# Designing an antibody Fv against aminoglycoside N(6')-acetyltransferase type 1

This site on aminoglycoside N(6')-acetyltransferase type 1 is a largely helical surface where leucines and prolines lie among histidines and charged side chains. A binder has to cover the nonpolar patches while giving their polar neighbours partners to replace water.

Target: METIHTATYLDLHELLPLFRDLWPDDEPTGLHQTLTEILSSNKFRIWVSRQDTTATGFIYVSIRYDYVEGADHSPTGFVEGIYVRPAFRKNGIAYRLLQAGEQWLREAGCRQIGSDMQFDNQMSFDFHHRAGFVEAGRLITFIKDL

Starting design: VH: EVQLVESGGGLVQPGKSLKLSCEASGFTFSGSLMHWVRQAPGRGLESVAYIDPNGDEAKYADAVKGRFTVSRDNAKNLLFLQMNILKSEDTAMYYCAREEESLEYWGQGTMVTVSS VL: DIQMTQSPSSLPASLGDRVTINCQASQDTGSYFNWYQQKPGKAPKLLIYYDDFLADGVPSRFSGSGSGRDSSFTISSLESEDIGSYYCQQRSSSAVTFGPGTKLEIK

The predicted pose of the binder on its target:
């Protein structure tokens, strides 16, 4: 049976592997503290999807008051991360996670929701397109060592 | 130099109550999940309870639900375990532990003996 | 609730042996496994977290793995200081559970 629920500190150790799967290049030793801070904040919220007792995915959203590309209203919701384990994909779980995040953001007064992706991530592009996002822009960034 | 010092153990009769304390130092106590773990003599480790950083949520082992209450005073860096309706099977060494990535830091324990 | 098993429950071994202890959870919670050592009369000490990360100050002869409901813990070459009891542990949203322990002895 699928469930989707707001995350609390009780879910922290099931979120750890999911966050590491989504951001494998990030240092894992600080992630517990990061999740603790996210779970204690009124500006962030996480939902966890489950099949029976097993955590299958999450969405991590924020309320932003600063600039969001393409936004006309403040505050603006933002998808900080969304992930479903490969074995549970193609079952609409990511879309239902997004719906939960959108509802909370709407209740918080957000009229728009932003998201971003890496330029070459076709899977993320297809998800955003099907979920009703409209491309607001593309960024090319440069850096030079001094 | 994380330090956790348990106190309040002792000999107590079945059906009575006892309150354990754990004094924490060397870290930001209010930012940490905290645990009580017990070990009966000659037996394995058993999680008893844990509590979130704000004291808003706690979880308990089935064997102690309704009898034990974990709480914290973040201003004084204290963790508590209120143990009511004690049973002989509650006889154990009780450890306080701090969660960082997992349970990295443990106190020395305080012994609780429940005997008539 | 999650129940944990460990095998073997007691493990006599010789210095220099490769030692493996296995652990199984009753359900796949999606959480990592952790491993603790407890020497007689001492508090437990974290050895392995997140399936396969060594805790600070833990010798590299210790290692761990995890997949689904299963975890294993290995000492590549047993030393006399490794005598003690070893516990796997897993945490889910419903419970924090330790395995029953494995007593490691020099034979």
């Amino acid at each position: 049976m699928e469930t989707i629920h707001t995350a609390t500190y009780l879910d922290l150790h099931e979120l750890l592997p999911l966050f590491r799967d989504l951001w494998p290049d990030d240092e894992p030793t600080g992630l517990h503290q990061t999740l603790t801070e996210i779970l204690s904040s009124n500006k962030f919220r996480i939902w966890v999807s489950r099949q029976d007792t097993t955590a299958t995915g999450f969405i991590y959203v924020s309320i932003r008051y600063d600039y969001v590309e393409g936004a006309d209203h403040s505050p603006t919701g933002f998808v900080e991360g969304i992930y479903v384990r490969p074995a549970f994909r193609k079952n609409g779980i990511a879309y239902r996670l997004l719906q939960a995040g959108e509802q909370w953001l709407r209740e918080a007064g957000c009229r728009q929701i932003g998201s971003d992706m890496q330029f070459d991530n076709q899977m993320s592009f297809d998800f955003h397109h099907r979920a009703g996002f409209v491309e607001a822009g593309r960024l090319i960034t440069f850096i030079k060592d001094l | 130099e994380v330090q956790l010092v348990e106190s309040g153990g002792g000999l107590v009769q079945p059906g009575k109550s006892l309150k354990l304390s754990c004094e924490a130092s060397g870290f930001t106590f209010s930012g940490s999940l905290m645990h009580w773990v017990r070990q009966a003599p000659g037996r394995g480790l058993e999680s008893v309870a844990y509590i979130d950083p704000n004291g808003d949520e706690a979880k308990y082992a089935d064997a102690v639900k309704g009898r034990f209450t974990v709480s914290r005073d973040n201003a004084k860096n204290l963790l508590f375990l209120q143990m009511n309706i004690l049973k002989s099977e509650d006889t154990a060494m009780y450890y306080c532990a701090r969660e960082e990535e997992s349970l990295e830091y443990w106190g020395q324990g305080t012994m609780v003996t429940v005997s008539s | 609730d999650i129940q944990m098993t460990q095998s073997p429950s007691s493990l006599p071994a010789s210095l220099g042996d490769r030692v493996t202890i296995n652990c199984q959870a009753s359900q796949d919670t999606g959480s990592y496994f952790n491993w603790y050592q407890q020497k007689p009369g001492k508090a437990p000490k974290l050895l392995i977290y997140y399936d396969d990360f060594l805790a600070d100050g833990v010798p590299s002869r210790f290692s761990g793995s995890g997949s689904g409901r299963d975890s294993s813990f290995t000492i590549s070459s047993l030393e006399s200081e490794d005598i003690g009891s070893y516990y796997c542990q897993q945490r889910s949203s419903s419970a924090v559970t330790f395995g029953p322990g494995t007593k490691l002895e020099i034979k």

All structures and effects on binding here are computed predictions, not laboratory measurements. HC and LC mark the binder's heavy and light chains, and unmarked residues belong to the target. Numbering is sequential along each chain.

## Step 1: HC Glu99 to Thr, LC Ser31 to Arg, LC Tyr50 to Phe

HC Glu99 in CDR-H3 hydrogen-bonds to His13 and His32, LC Ser31 in CDR-L1 grazes His13, Glu14 and Pro17, and LC Tyr50 in CDR-L2 rests on Leu16. Assessed for binding, the variant is predicted to be far weaker than the start.

It cannot be placed reliably. Threonine may be too short to reach the histidines, but no change is isolated.

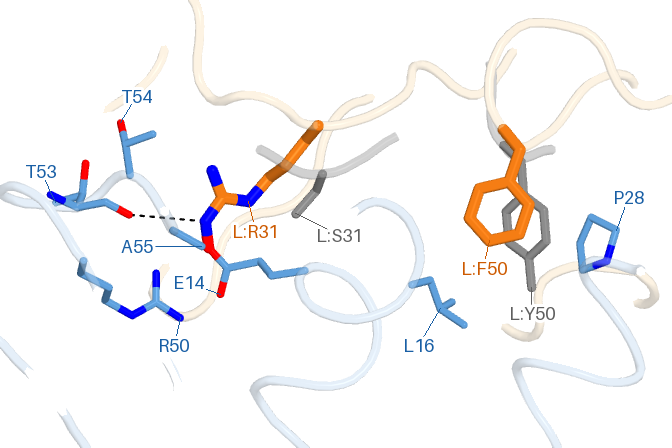
LC Tyr50 to Phe and LC Ser31 to Arg near Glu14 and Leu16, with old side chains gray, new ones orange and target residues blue. Only one of the repeated predictions is pictured each time, with dashes for its possible hydrogen bonds; the text counts only contacts that most of the models share.

## Step 2: HC Pro53 to Leu, LC Phe53 to Arg, LC Ser93 to Trp

HC Pro53 in CDR-H2 meets Tyr9, and LC Phe53 in CDR-L2 covers Arg20 and Pro28. LC Ser93 in CDR-L3 touches Leu10 and Asp11 and hydrogen-bonds to Glu14 and Arg50. The thing to know is that these changes greatly weaken the predicted interaction.

No dependable binding geometry emerges. Tryptophan may crowd a space suited to serine.

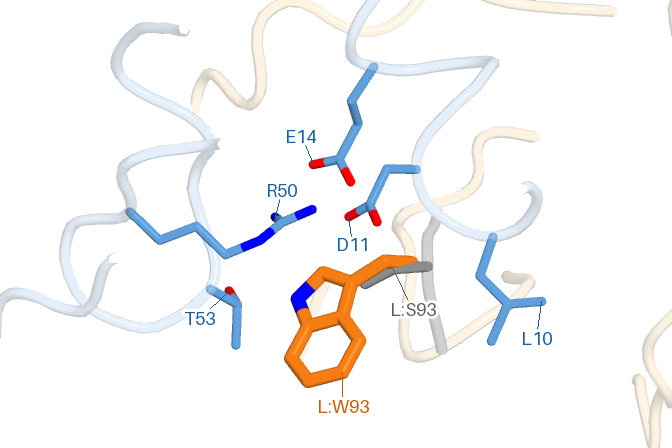
LC Ser93 to Trp near Leu10, Glu14 and Arg50.

## Step 3: HC Gly31 to Lys, HC Tyr50 to Ile, HC Glu101 to His

HC Gly31 in CDR-H1 skims Gln33 and Thr36, HC Tyr50 in CDR-H2 contacts Leu10, and HC Glu101 in CDR-H3 lies loosely near His13, Thr29 and His32. The changes yield a binder expected to grip more firmly, and all are kept.

HC His101 lies against Thr29 and hydrogen-bonds to its backbone, while the other new side chains make little contact. LC Ser92 and LC Ser93 gain contacts with Glu14. The histidine plausibly helps, though its share is unknown.

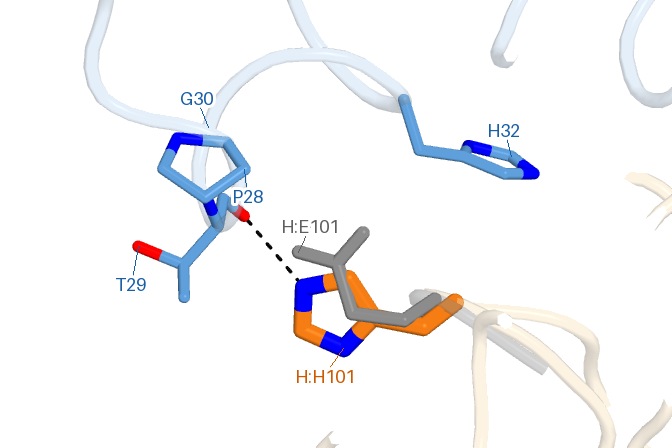
HC Glu101 to His near Thr29 and His32.

## Step 4: LC Tyr32 to Phe, LC Tyr50 to Gln, LC Ser92 to Tyr

LC Tyr32 in CDR-L1 covers Leu16, Pro17 and Arg20, hydrogen-bonding to the last. LC Tyr50 meets Leu16, and LC Ser92 in CDR-L3 meets Glu14. The variant should, by prediction, bind less tightly than the best design so far.

LC Phe32 keeps the packing without the hydrogen bond, LC Gln50 bonds to Arg20, and LC Tyr92 bonds to Thr53. These polar gains may not repay the lost cover on Leu16 and lost bonds to Tyr9 and Thr54.

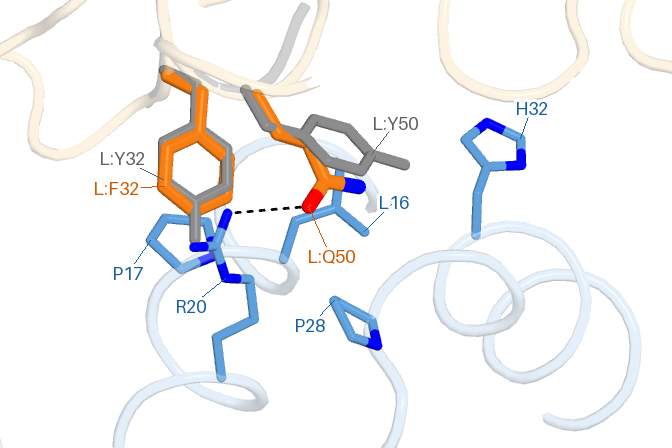
LC Tyr32 to Phe and LC Tyr50 to Gln near Leu16 and Arg20.

## Step 5: LC Tyr32 to Arg, LC Arg91 to Lys, LC Ser92 to Asp

LC Tyr32 covers Leu16, Pro17 and Arg20, and LC Ser92 touches Glu14. LC Arg91 in CDR-L3 contacts His13 and bonds to the Tyr9 backbone. When binding is modelled, the variant falls far below the best design so far.

Its placement is uncertain. Trading a ring for a charge beside nonpolar Leu16 and Pro17 is one possible cost.

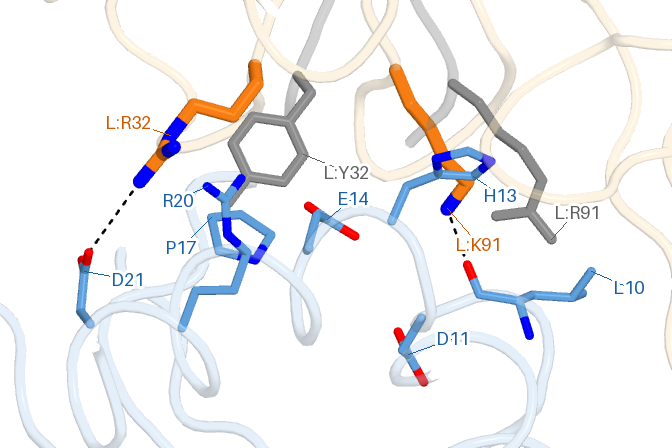
LC Tyr32 to Arg and LC Arg91 to Lys near His13, Pro17 and Arg20.

## Step 6: HC Glu99 to Asp, LC Ser31 to Tyr, LC Phe53 to Ser

HC Glu99 bonds to His13 and His32, LC Ser31 only brushes the helix around Glu14, and LC Phe53 covers Arg20 and Pro28. The point to note is that these changes strengthen the predicted interaction, and all carry forward.

The binder shifts. LC Tyr31 lies against Glu14 and hydrogen-bonds to it and to the Ala55 backbone. HC Asp99 keeps only the His13 bond, LC Ser53 loses steady contact, and the LC Asp28 backbone switches from Thr54 to Arg85. Tyrosine's longer reach may outweigh the losses, but it is not tested alone.

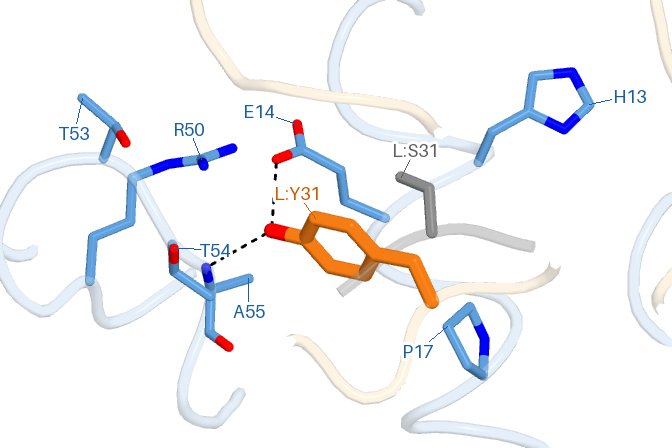
LC Ser31 to Tyr near Glu14 and Ala55.

## Step 7: HC Leu33 to His, LC Tyr32 to Asn, LC Tyr50 to Trp

HC Leu33 in CDR-H1 rests on Tyr9, while the two LC tyrosines together cover Leu16, Pro17, Arg20, Pro28 and Thr29. The changes yield a binder predicted to grip far less firmly than the best design so far.

In a shifted pose, HC His33 meets Leu12, His13 and His32. LC Trp50 covers much of the tyrosines' patch, but LC Asn32 hardly engages. Lost HC contacts with Leu10 may add to the cost.

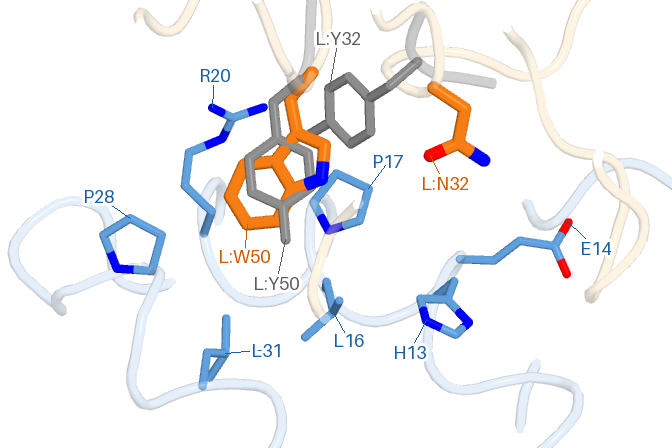
LC Tyr50 to Trp and LC Tyr32 to Asn near Leu16 and Pro17, with the old binder overlaid on the new pose.

## Step 8: LC Tyr50 to Ser

LC Tyr50 lies across Leu16, Pro28 and Thr29. The variant is expected to bind far less tightly than the best design so far.

Serine makes no lasting contact, and LC Tyr32 loses Pro28. This lone change suggests that the ring both covers nonpolar surface and steadies its neighbours.

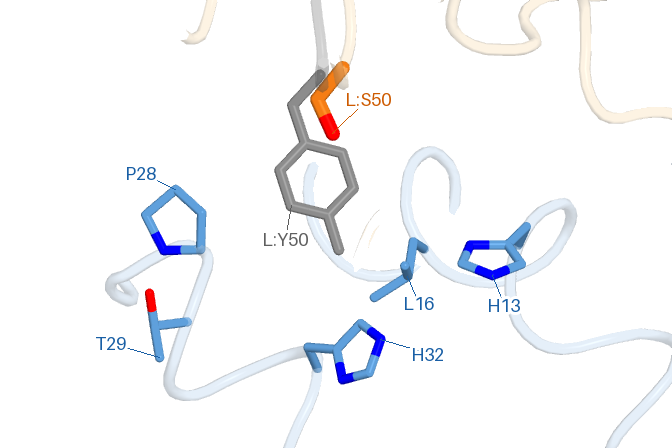
LC Tyr50 to Ser near Leu16, Pro28 and Thr29.

## Step 9: HC Asp52 to Tyr, HC His101 to Leu, LC Tyr31 to His

HC Asp52 in CDR-H2 touches Leu10, HC His101 meets Thr29 and His32, and LC Tyr31 bonds to Glu14 and Ala55. Computed binding is much weaker for this variant than for the best design so far.

There is no trustworthy structure to explain why. LC His31 may be too short to replace tyrosine's bonds.

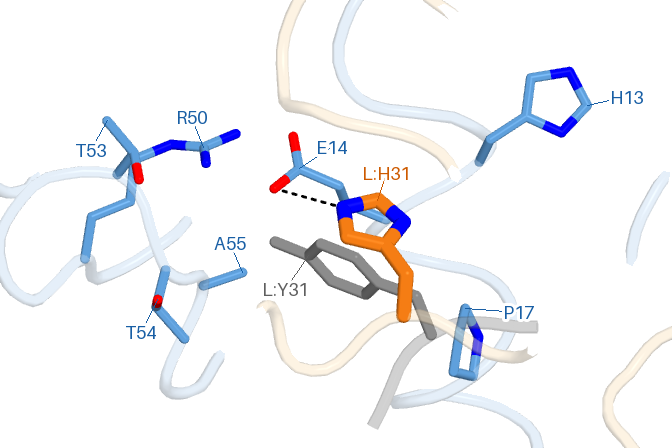
LC Tyr31 to His near Glu14 and Ala55.

## Step 10: LC Ser53 to Arg

LC Ser53 has no stable partner on the target. The thing to know about this change is that it leaves the predicted interaction about the same, so it is not kept.

Arginine forms a salt bridge with Glu27, which perhaps only repays the cost of shedding water.

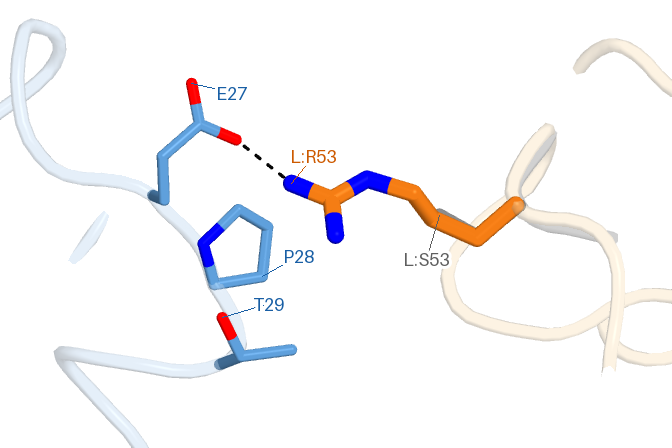
LC Ser53 to Arg near Glu27.

## Step 11: LC Arg91 to Tyr

LC Arg91 lies against His13 and hydrogen-bonds to it. The change yields a binder predicted to grip more firmly, and it becomes the best design so far.

Tyrosine preserves both interactions, and HC Asp99 now also presses against His13. A neutral, stiffer side chain probably costs less to bury and hold in place.

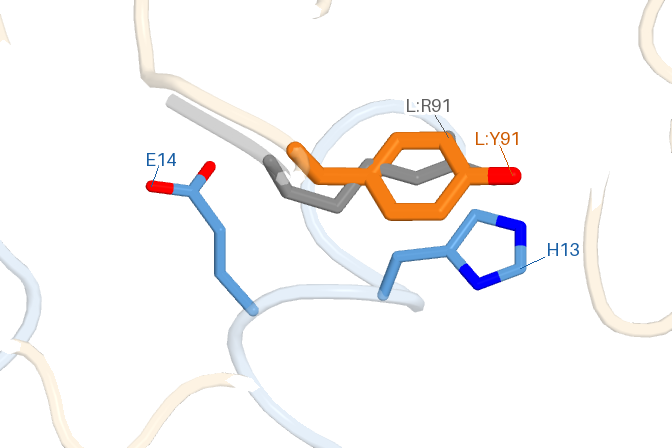
LC Arg91 to Tyr near His13 and Glu14.

## Step 12: HC Glu100 to Asp

HC Glu100 in CDR-H3 hydrogen-bonds to His32 through its own backbone. The variant is expected to bind about as well as the best design so far, and is set aside.

Aspartate retains that bond, which presumably depends little on side-chain length.

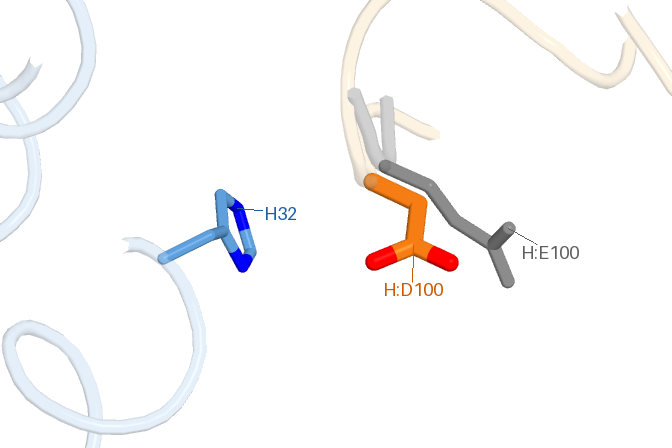
HC Glu100 to Asp near His32.

## Step 13: HC Ser102 to Tyr

HC Ser102 in CDR-H3 only grazes His13. Assessed for binding, the variant is predicted to be weaker than the best design so far.

Tyrosine adds no contact, while LC Tyr91 loses its His13 bond and CDR-L1 loses contacts with Arg20. The added bulk may displace nearby loops.

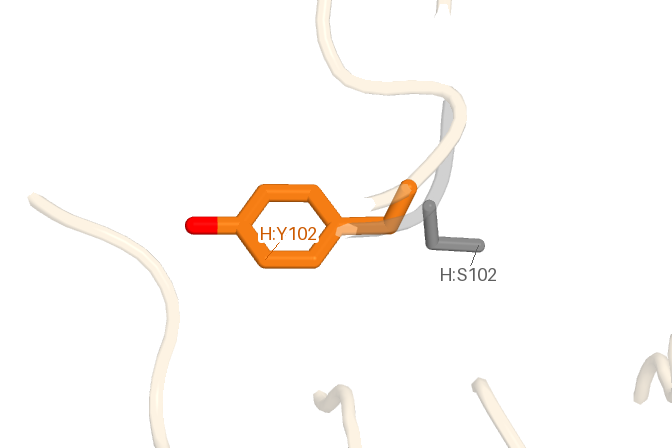
HC Ser102 to Tyr, with no target residue close enough to draw.

## Step 14: HC Ile51 to Phe, LC Tyr32 to Arg, LC Tyr91 to His

HC Ile51 in CDR-H2 skims Leu10, LC Tyr32 covers Leu16, Pro17 and Arg20, and LC Tyr91 holds His13. The main point is that these changes sharply weaken the modelled interaction.

The binder finds no reliable position. Losing both tyrosines is a plausible cause, though the effects cannot be separated.

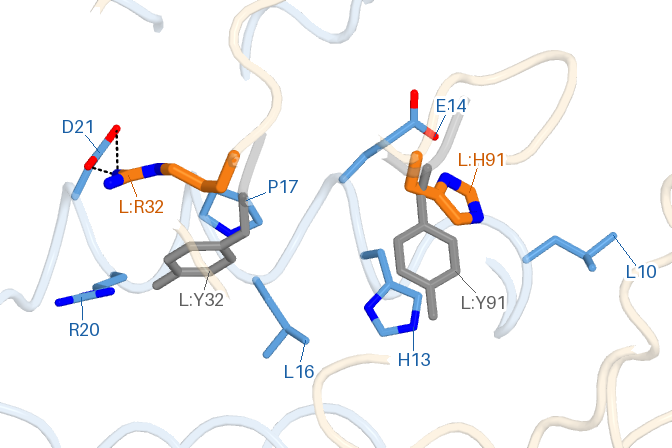
LC Tyr32 to Arg and LC Tyr91 to His near His13, Leu16 and Arg20.

## Step 15: LC Ser92 to Asp

LC Ser92 now only brushes Glu14. The change yields a binder predicted to grip about as firmly as the best design so far, and is not adopted.

Aspartate stays equally peripheral, perhaps avoiding repulsion. This points toward the other changes in step 5, although the surrounding design differs.

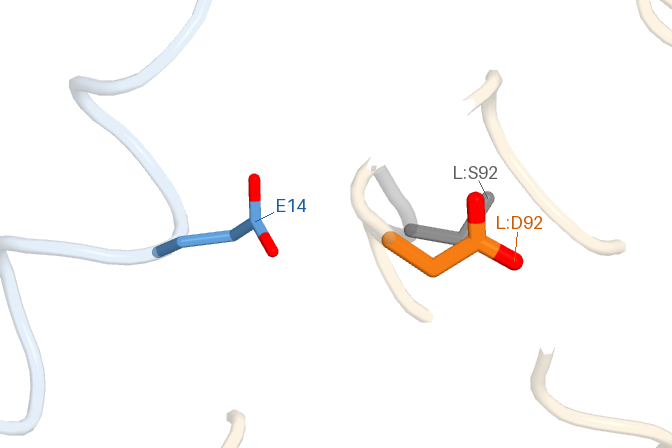
LC Ser92 to Asp near Glu14.

## Step 16: HC His101 to Tyr

HC His101 rests on Thr29. The variant should, as modelled, bind about as well as the best design so far, so histidine stays.

Tyrosine contacts Thr29 and also His32, suggesting that either ring serves here.

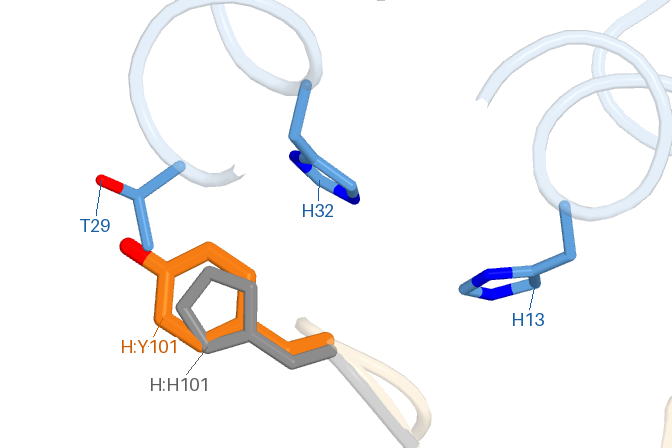
HC His101 to Tyr near Thr29 and His32.

## Step 17: HC Ile50 to Glu, LC Tyr50 to Trp, LC Ser93 to Lys

HC Ile50 now contacts Leu10, LC Tyr50 covers Leu16 and Pro28, and LC Ser93 meets Thr53. Predicted binding is far weaker for the variant than for the best design so far.

The binder shifts, LC Trp50 additionally reaches Arg20 and Leu31, and LC Lys93 forms a salt bridge with Glu14 but approaches positively charged Arg50. HC Glu50 leaves Leu10, as does HC Asp52. Repulsion and the loosened hold on Leu10 may outweigh the gains.

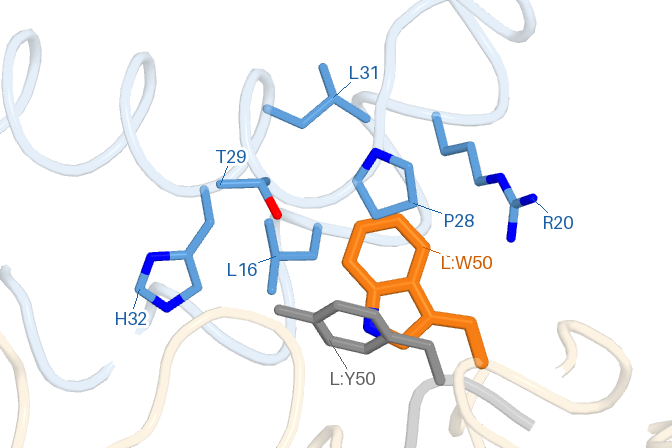
LC Tyr50 to Trp near Leu16, Arg20, Pro28 and Leu31.

## The overall best design

The design from step 11 is best, with a confidently modelled interface and far stronger predicted binding than the start. It carries HC Lys31, HC Ile50, HC Asp99, HC His101, LC Tyr31, LC Ser53 and LC Tyr91.

Final design: VH: EVQLVESGGGLVQPGKSLKLSCEASGFTFSKSLMHWVRQAPGRGLESVAIIDPNGDEAKYADAVKGRFTVSRDNAKNLLFLQMNILKSEDTAMYYCARDEHSLEYWGQGTMVTVSS VL: DIQMTQSPSSLPASLGDRVTINCQASQDTGYYFNWYQQKPGKAPKLLIYYDDSLADGVPSRFSGSGSGRDSSFTISSLESEDIGSYYCQQYSSSAVTFGPGTKLEIK

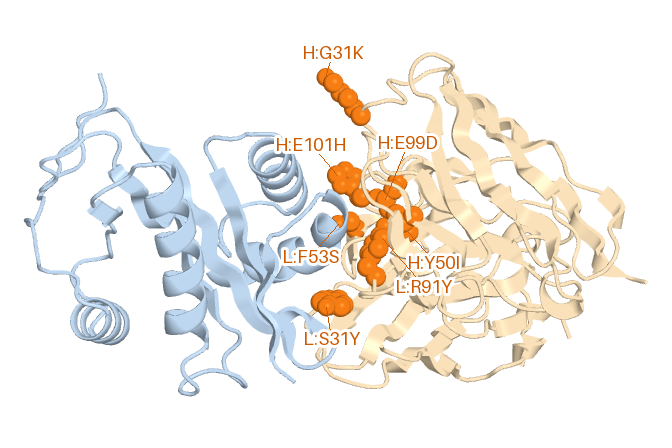
The final complex, with the target pale blue, the binder pale orange and changed side chains as orange spheres.

## What this target wants

The predictions favor light-chain tyrosines, which combine a flat packing surface with a hydrogen-bonding tip. Single changes support LC Tyr50 over Leu16 and Pro28, and LC Tyr91 against His13. Combined changes suggest LC Tyr32 over Leu16, Pro17 and Arg20, and LC Tyr31 between Glu14 and Ala55.

On the heavy chain, the favored design offers His13 an acid at HC 99, Thr29 a ring at HC 101, and His32 the backbone of HC 100. Nonpolar HC Leu33, HC Pro53 and HC Ile50 cover Tyr9 and Leu10, while HC Lys59 pairs with Glu14.

The predictions argue against shrinking LC Tyr50 or adding bulk at HC 102 and, less certainly, against arginine at LC 32, tryptophan at LC 50 and large residues at LC 93. Extra charge at LC 53 or LC 92 brings no expected gain.